# Mutational analysis of an antibody Fv modelled against a Kribbella OmpA-like domain

The site considered here is a largely helical surface, edged by loops, on an OmpA-like domain-containing protein from Kribbella. It mixes charged side chains and small polar groups with scattered hydrophobic patches. The chemical problem is to cover this surface closely while compensating its polar groups for the water they lose. None of these antibodies has been made or assayed; their structures and binding effects are all computed predictions.

Target sequence: MHREKNAVRVVFTEGVFATGTDLSPAGERALAALGERLPGLQATITVTGYSVVVPGGTNSGGSRTALLRARVATQELSTASGLPLTAFTMQSGDQAHPPYRTDAQNRTVTVTLTPAATR

Starting Fv: VH: QVQLPESGPRLVKPSETLSLTCSVSGESISSSRYAWTWIRQHPGKGLEWIGNIYYSGSTNYSPSLKTRLTISIDTSKNQFYLRLNSATAADTAVYYCARARAYRGRGSYHGQRISVWGQGTTVTVSS VL: DIVMTQSPLSLPVTPGEPASISCRSSQSLVHTTGFIYLDWYLQKPGQSPQLLIYLADIQFSGVPDRFSGSGSGTYFTLKISRVEAEDVGVYYCMQGLQPPLTFGQGTKVEIK

In silico complex, binder last:
């Protein structure tokens, strides 16, 4: 996990997608395990998808694949947590600044838990 | 790389039992995430869901077929089965086995989608 | 049982032009979690069905960008922005919200 300004960022070092938007078995288990820990947290949950460069796509900004990855991962998190879709914010990440060095590791999402303003 | 070949007799006499096997290759059938599914398609017609089974043995059956239908699973053989008793000509169809990703969390069913299809096998019910 | 109704049932197309298929369900396909369990399949001639779109608008892996889905509640649309010869076949919508899973009647897309 990485902290970024009042937030906890969960990363998955082995990636979670085998190809395209297909989760690997290990990716499914990792997302389910995280999802089971989400109920009761006082945090905003943001799911950011990443991708490799695709034919006809750009190297910057989010891609269609990256957003679809965020949505697929969110279904897994929602199922494991029991939280509705509205508990999650989904977005695509910057392909030019992926979280890892290899394409396989960047077939992934990150999950950012931003504490709710309290007290 | 998951494959779901169907096998079994291609000709069935009226009143006999239609029996098919789906052999799952490329992955284990023992997963709580999948509903192992049978679907058929009558000649020149659309798709009809028959039923599914989870590796636990839990089943769901099409109401129109339920009284004649048994779906079973053998996790040691990585196979699941269709039996449809008292076959008639109306049961002539292409039969598909399929893998559905089933979303069941916190004790409740959310939904499912069919992600992998077998190649299909034609079963003819005729004298 | 949730009844799925497609329109049109036959759709002759000219390559390069857009195509649109509608699907209506007899009850809402929105689960209480907010996810919409409406999928689209294509069965090309002589082949098994293949998944195109799930959760109403998510493209399955490997599906060309010219295919898009939309809709919520009880009304859904599949669009092909520019039809290609390889897109011929029968398109089915399916609801995955509750057993029995049910399909639309199919829309046969063919080159005119």
């Amino acid at each position: 996990m990485h902290r970024e300004k009042n937030a906890v960022r969960v990363v998955f070092t082995e990636g979670v997608f085998a190809t395209g938007t297909d989760l690997s078995p290990a990716g499914e288990r990792a997302l389910a395990a995280l999802g089971e820990r989400l109920p009761g947290l006082q945090a905003t949950i943001t799911v950011t998808g990443y991708s490799v460069v695709v034919p006809g796509g750009t190297n910057s900004g989010g891609s269609r694949t990256a957003l679809l990855r965020a949505r697929v991962a969110t279904q897994e998190l929602s199922t494991a947590s029991g939280l509705p879709l509205t508990a999650f914010t989904m977005q695509s990440g910057d392909q030019a600044h992926p979280p890892y060095r290899t394409d396989a590791q960047n077939r992934t999402v990150t999950v950012t838990l931003t504490p709710a303003a309290t007290r | 790389q998951v494959q779901l070949p169907e096998s079994g007799p291609r000709l069935v006499k009226p009143s006999e039992t239609l029996s098919l096997t789906c052999s799952v290759s490329g992955e284990s059938i023992s997963s709580s995430r999948y509903a192992w599914t049978w679907i058929r398609q009558h000649p020149g017609k659309g798709l009809e869901w028959i039923g599914n089974i989870y590796y636990s043995g839990s089943t769901n059956y099409s109401p129109s077929l339920k009284t004649r239908l048994t779906i079973s699973i053998d996790t040691s053989k990585n196979q699941f089965y269709l039996r449809l008793n008292s076959a008639t000509a109306a049961d002539t169809a292409v039969y598909y086995c399929a893998r559905a990703r089933a979303y069941r969390g916190r004790g409740s069913y959310h939904g499912q989608r069919i992600s992998v299809w077998g190649q299909g096998t034609t079963v003819t019910v005729s004298s | 049982d949730i009844v799925m109704t497609q329109s049109p049932l036959s759709l002759p197309v000219t390559p390069g032009e857009p195509a649109s298929i509608s699907c209506r369900s007899s009850q809402s396909l929105v689960h209480t979690t907010g996810f919409i369990y409406l999928d689209w399949y294509l069965q090309k001639p002589g082949q098994s069905p293949q998944l195109l779109i799930y959760l109403a608008d998510i493209q399955f892996s490997g599906v060309p960008d010219r295919f898009s889905g939309s809709g919520s509640g009880t009304y859904f649309t599949l669009k092909i922005s520019r039809v290609e010869a390889e897109d011929v076949g029968v398109y089915y919508c399916m609801q995955g919200l509750q057993p029995p899973l049910t399909f639309g009647q199919g829309t046969k897309v063919e080159i005119k």

Residues are numbered sequentially along each chain, without an antibody numbering scheme. Antibody residues are labelled heavy or light. Each candidate is compared with the reference, the best design up to that point, which is initially the starting Fv.

## 1. Light Thr32Ser

Light Thr32, in CDR-L1, has no persistent contact with the target, and the mutation removes its methyl group. Predicted affinity is essentially unchanged, so the reference stays. Serine also makes no lasting contact, which suggests that the methyl matters little to the interface.

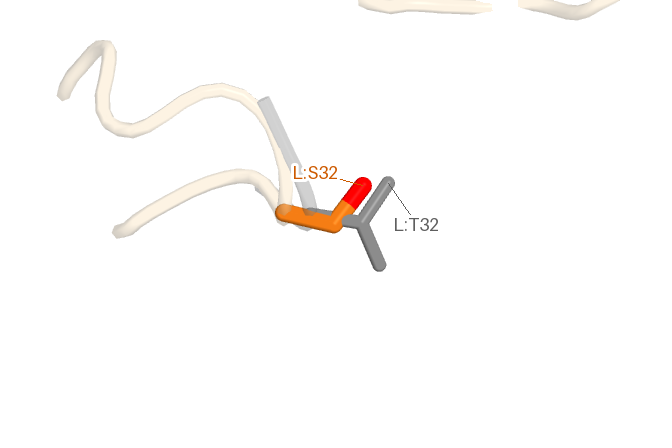
Light Thr32Ser, with the old side chain in gray and the new one in orange; target residues, blue in the close-ups, are too distant to appear here. In every panel, a dashed line is a polar contact in that particular model; the text counts only contacts that most of the models share.

## 2. Heavy Tyr103Thr and heavy Arg106Asp

Both positions lie in CDR-H3. Heavy Tyr103 hydrogen-bonds to target Gln75 and Glu76 and rests against Gln75 and Thr79. Heavy Arg106 hydrogen-bonds to the backbone of target Glu36, Ala80 and Ser81.

Predicted affinity falls steeply, and the candidate is discarded. The complex cannot be modelled reliably, so no new contacts can be assigned. Threonine lacks the ring's reach, and aspartate cannot donate hydrogen bonds to backbone carbonyls as arginine does. Either change could be responsible.

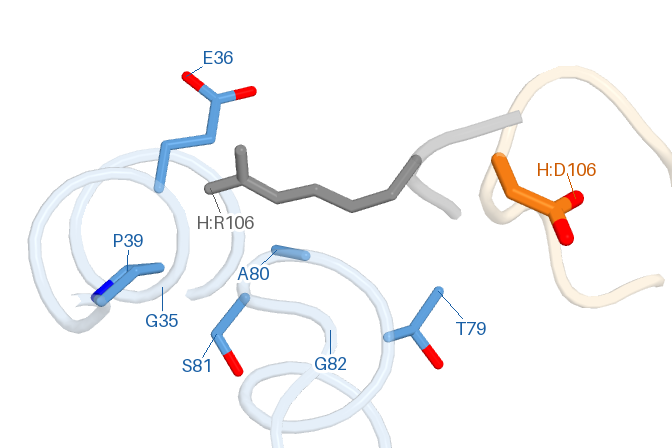
Heavy Arg106Asp with target Glu36, Pro39, Ala80, Ser81 and neighbouring residues.

## 3. Heavy Tyr103Phe

This mutation removes only the hydroxyl of heavy Tyr103, the residue that hydrogen-bonds to target Gln75 and Glu76. Predicted affinity rises, and the candidate becomes the reference.

Phenylalanine gives up those bonds but still lies against target Gln75 and Thr79. Elsewhere, light Tyr54 gains contact with target Val72. The ring appears to be the useful part of the residue; the hydroxyl's bonds may not have repaid the cost of removing it from water.

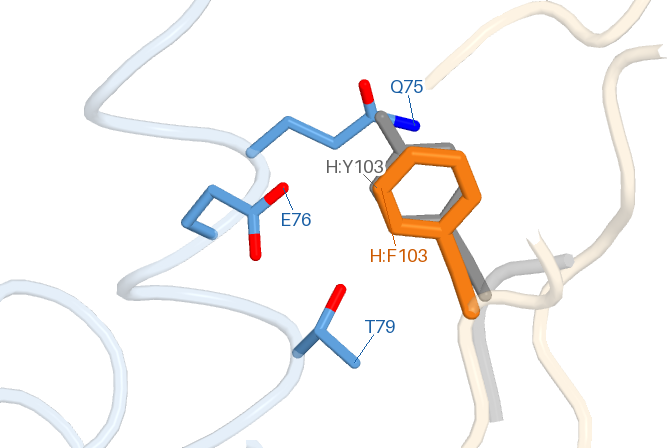
Heavy Tyr103Phe beside target Gln75, Glu76 and Thr79.

## 4. Heavy Phe103Leu and light Phe35Gln

Two aromatic rings are replaced together. Heavy Phe103 covers target Gln75 and Thr79, while light Phe35, in CDR-L1, sits against target Thr74, Gln75, Ser78 and Leu85. The result is a large fall in predicted affinity, and neither mutation is kept.

Leucine touches only Thr79. Glutamine hydrogen-bonds to Gln75, Ser78 and Thr79 and stays against Leu85, but leaves Thr74. Heavy Arg33 loses a salt bridge to target Glu76, and heavy Arg106 loses part of its hold on target Ala80 and Ser81. The new polar bonds seem a poor exchange for the aromatic surfaces, although this candidate alone cannot apportion the loss.

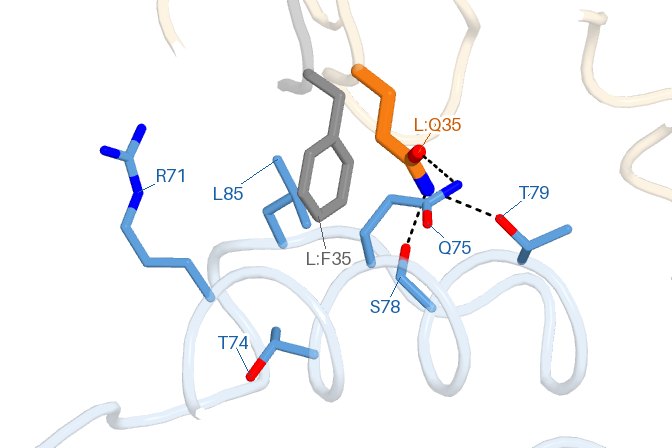
Light Phe35Gln among target Thr74, Gln75, Ser78, Thr79 and Leu85.

## 5. Heavy Phe103Leu

Here leucine alone replaces the heavy-chain ring that spans target Gln75 and Thr79. Predicted affinity falls, and the reference retains phenylalanine.

Leucine now touches Gln75 but misses Thr79. Light Tyr37 loses its hydrogen bond to Gln75, and light Tyr54 and Ile58 lose contact with target Val72 and Leu68, respectively. Hydrophobicity alone seems insufficient, probably because a branched side chain cannot span the helix as a flat ring does. The deeper fall in candidate 4 suggests that light Phe35Gln carries its own cost.

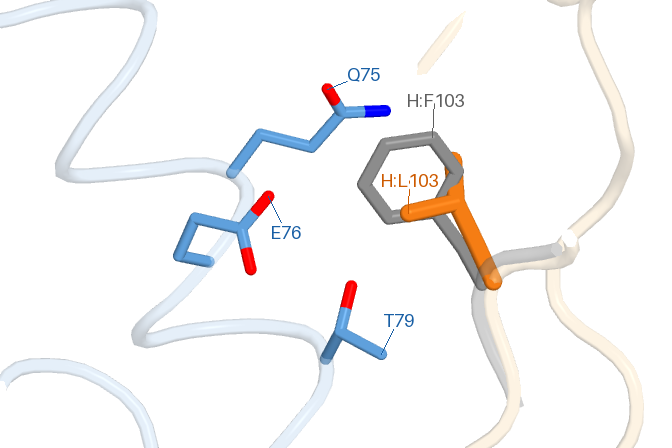
Heavy Phe103Leu beside target Gln75, Glu76 and Thr79.

## 6. Heavy His110Tyr and light Tyr54Asp

Heavy His110, in CDR-H3, leans on target Thr79, and the framework residue light Tyr54 touches target Val72. With both mutated, predicted affinity falls sharply, so the reference stands.

No dependable binding geometry emerges. A carboxylate next to valine could be costly to desolvate, and the larger tyrosine could crowd Thr79, but these explanations cannot be separated.

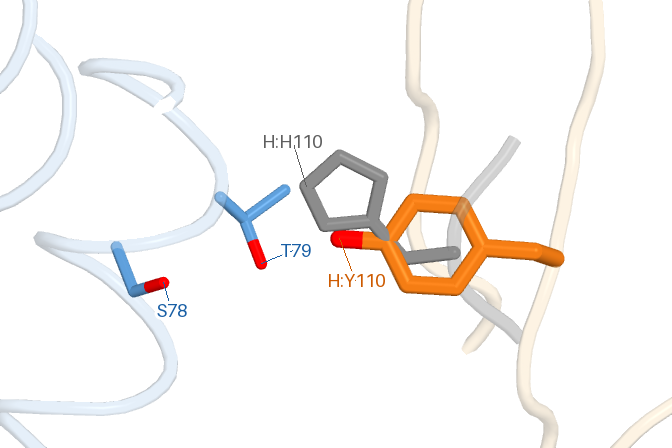
Heavy His110Tyr near target Ser78 and Thr79.

## 7. Heavy Phe103Ser and light Leu38Phe

Serine replaces the heavy-chain ring over target Gln75 and Thr79, and phenylalanine replaces light Leu38, a CDR-L1 residue without stable target contacts. This pair brings a large fall in predicted affinity and is set aside.

The position of the Fv on the target is too uncertain to describe. Loss of the ring is a plausible cause, given candidate 5, though added bulk at light position 38 might also disturb the loop.

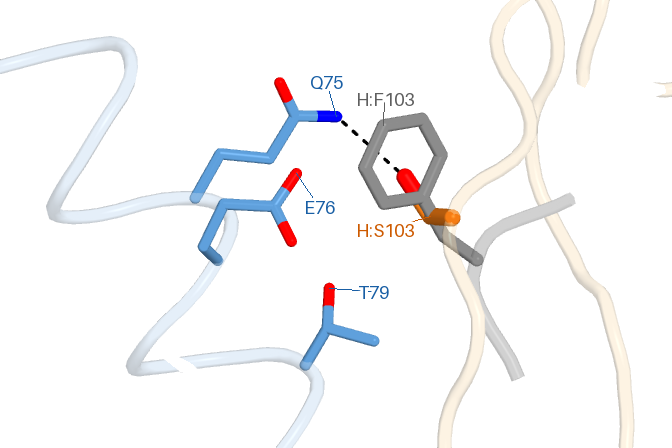
Heavy Phe103Ser with target Gln75, Glu76 and Thr79.

## 8. Light Phe35Tyr

A hydroxyl is added to light Phe35, whose ring contacts target Thr74, Gln75, Ser78 and Leu85. Predicted affinity falls, and the mutation is not carried forward.

Tyrosine hydrogen-bonds to the backbone of target Arg71 and Gln75 but loses contact with Ser78. The salt bridge from heavy Arg33 to target Glu76 also disappears. Helical backbone groups already have hydrogen-bond partners, so the hydroxyl may gain little while displacing a well-seated ring.

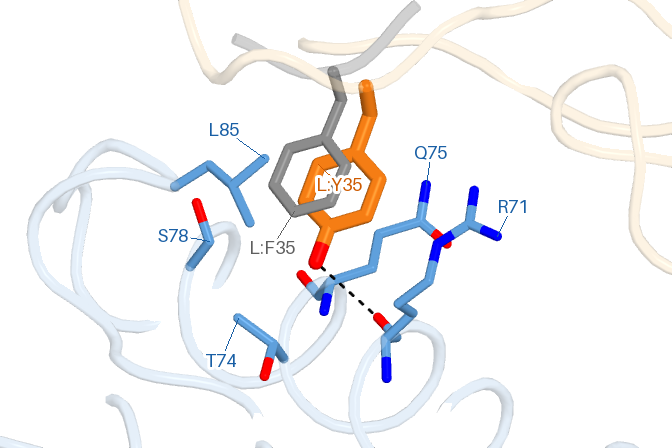
Light Phe35Tyr with target Arg71, Thr74, Gln75, Ser78 and Leu85.

## 9. Light Phe35Tyr and light Ile58Leu

The same mutation of the ring over target Thr74, Gln75, Ser78 and Leu85 is paired with a change at light Ile58, which touches target Leu68 and Arg71 from CDR-L2. Predicted affinity falls by a wide margin, leaving the reference in place.

Tyrosine bonds to the backbone of Thr74 and Gln75, but its close fit against Thr74 and Ser78 is gone. Leucine keeps Arg71 and loses Leu68. Heavy Arg106 also releases the backbone of target Ala80 and Ser81. Because the fall exceeds that in candidate 8, isoleucine's branching probably suits this patch better, at least alongside light Tyr35.

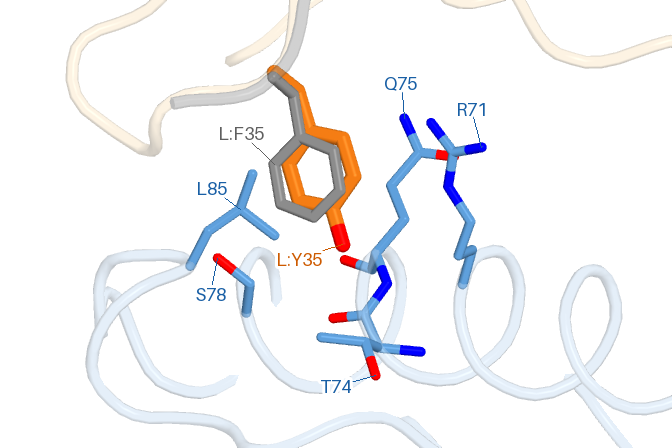
Light Phe35Tyr, from the double mutant, with target Arg71, Thr74, Gln75, Ser78 and Leu85.

## 10. Light Phe60Trp

Light Phe60, in CDR-L2, only grazes target Asp22. Enlarging it to tryptophan leaves predicted affinity about level, and the reference is retained. The indole makes the same marginal contact, so its extra surface apparently goes unused.

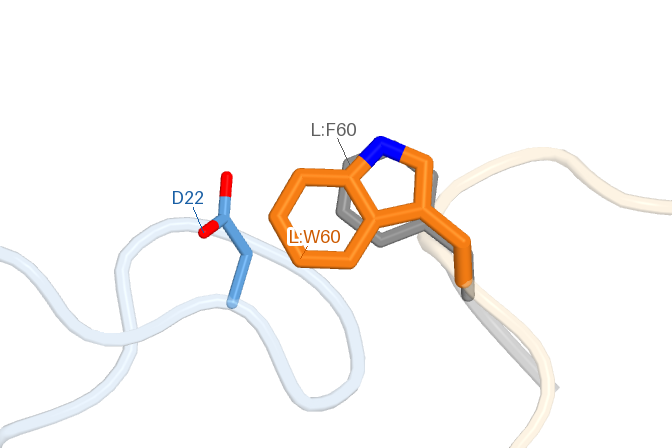
Light Phe60Trp near target Asp22.

## 11. Light Gln59Pro

Light Gln59, in CDR-L2, hydrogen-bonds to target Arg64 in the starting Fv, but in the present reference merely brushes Arg64 and Thr21. With proline, predicted affinity rises, and this candidate takes over as the reference.

Proline settles against target Leu68. The gain plausibly comes from exchanging a flexible, underused amide for a compact nonpolar contact. Proline's restricted backbone may also help hold the loop in its bound shape.

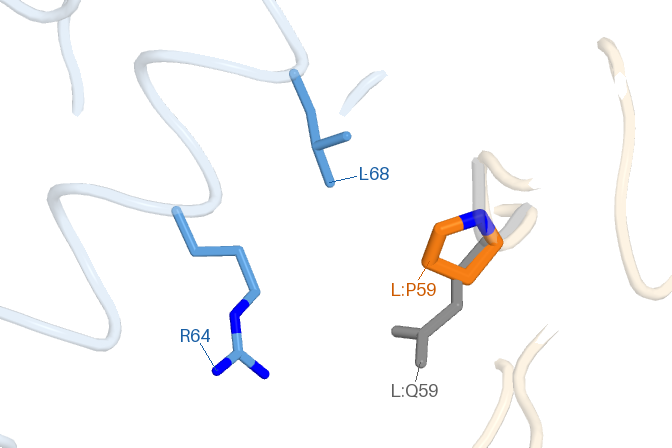
Light Gln59Pro with target Arg64 and Leu68.

## 12. Light Phe60Tyr

This mutation adds a hydroxyl to light Phe60, at the fringe of target Asp22. There is no appreciable change in predicted affinity, and phenylalanine stays. Tyrosine could in principle donate a hydrogen bond to the carboxylate, but the contact remains glancing, as with tryptophan.

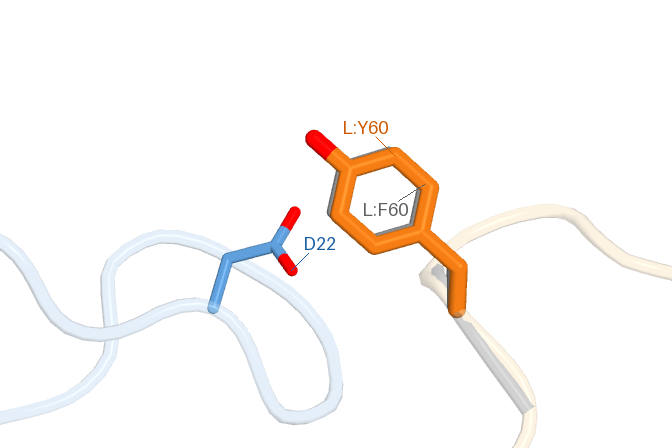
Light Phe60Tyr near target Asp22.

## 13. Light Thr33Ser and light Tyr54Leu

Light Thr33, in CDR-L1, touches target Pro84 and forms a main-chain hydrogen bond with the backbone of target Leu85. Light Tyr54 lies against target Val72. Predicted affinity rises for the pair, and both mutations enter the reference.

Serine keeps the backbone bond but loses Pro84, and leucine only skims target Thr21 and Val72. The gains appear elsewhere: heavy Arg113 hydrogen-bonds to target Gln75, the backbone of light Pro59 bonds to Thr21, and heavy Arg33 shifts its packing from target Glu28 to Arg29. Smaller side chains may let the Fv seat differently, but neither mutation can be credited alone.

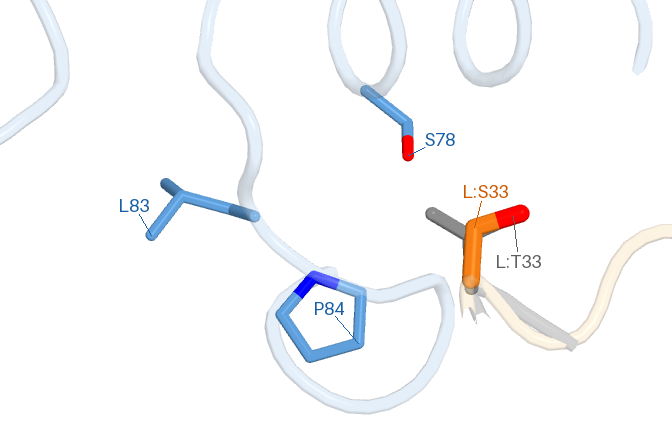
Light Thr33Ser with target Ser78, Leu83 and Pro84.

## 14. Heavy Arg106Ser and light Ile58Phe

Heavy Arg106 bonds to the backbone of target Glu36, Ala80 and Ser81 and lies along Pro39 and Ser81. Light Ile58 now nestles among target Thr21, Leu68, Arg71 and Val72. A large fall in predicted affinity follows, and both mutations are dropped.

Serine retains only the bond to Ala80. Phenylalanine contacts target Leu67 and Leu68 and abandons the rest of the patch, while light Pro59 and Phe60 disengage from target Thr21 and Asp22. New salt bridges, from heavy Arg33 to target Glu28 and light Asp65 to target Arg64, do not compensate. Serine is probably too short and phenylalanine too bulky, though their shares are unresolved.

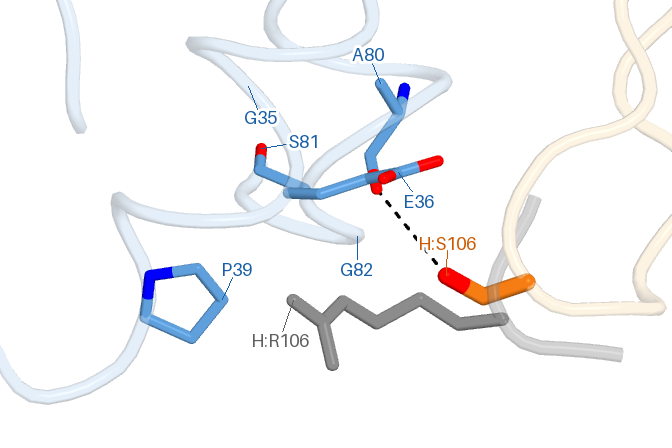
Heavy Arg106Ser with target Glu36, Pro39, Ala80, Ser81 and neighbouring residues.

## 15. Light Phe35Tyr

Tyrosine is introduced into the updated reference, where light Phe35 still contacts target Thr74, Gln75, Ser78 and Leu85. Predicted affinity falls, and the reference is unchanged.

Tyrosine bonds to the Gln75 backbone but loses Thr74 and Ser78, and a new salt bridge between light Asp65 and target Arg64 does not offset this. Contact with Ser78 is lost in every tyrosine variant, which supports the idea that the hydroxyl unseats the ring.

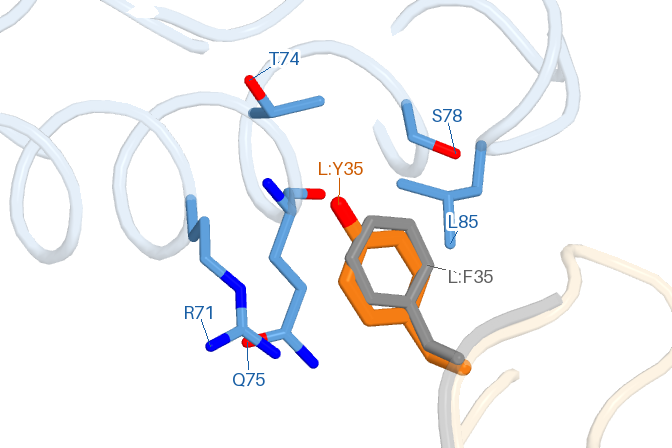
Light Phe35Tyr with target Arg71, Thr74, Gln75, Ser78 and Leu85.

## The final design and what the target favors

The best design is candidate 13, carrying heavy Tyr103Phe and light Thr33Ser, Tyr54Leu and Gln59Pro. Its predicted affinity is far above that of the starting Fv, and its interface is modelled with confidence.

Final Fv: VH: QVQLPESGPRLVKPSETLSLTCSVSGESISSSRYAWTWIRQHPGKGLEWIGNIYYSGSTNYSPSLKTRLTISIDTSKNQFYLRLNSATAADTAVYYCARARAFRGRGSYHGQRISVWGQGTTVTVSS VL: DIVMTQSPLSLPVTPGEPASISCRSSQSLVHTSGFIYLDWYLQKPGQSPQLLILLADIPFSGVPDRFSGSGSGTYFTLKISRVEAEDVGVYYCMQGLQPPLTFGQGTKVEIK

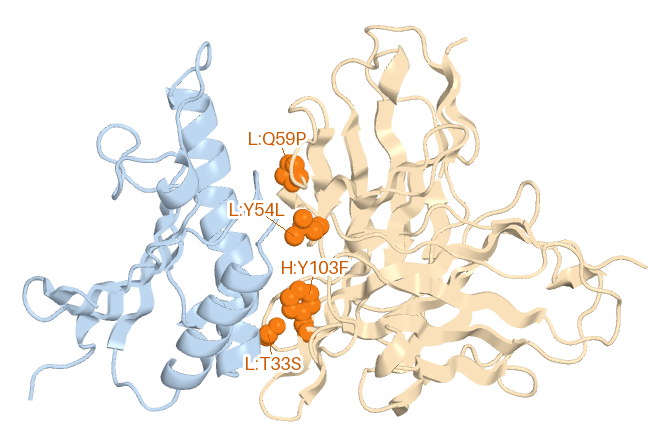
The final complex, with the target in pale blue, the Fv in pale orange and the side chains that differ from the start as orange spheres.

The predictions favor phenylalanine at heavy 103 and light 35, covering the target helix from Thr74 to Thr79 and the nearby Leu85. They also favor compact nonpolar residues near target Leu68, namely light Ile58 and Pro59. Light 32 and 60 tolerate the conservative changes tried.

Polar contacts surround this core. Heavy Arg101 pairs with target Glu76, light Asp57 pairs with target Arg71, and light Tyr37 and heavy Arg113 bond to target Gln75, although none of these is mutated here. Heavy Arg106 appears worth keeping for its long reach to the target backbone, but it is only ever replaced alongside another mutation.

The predictions disfavor shrinking either central ring or adding a hydroxyl to it and, less certainly, reshaping light Ile58. At these positions, an extra hydrogen bond does not appear to make up for a poorer fit.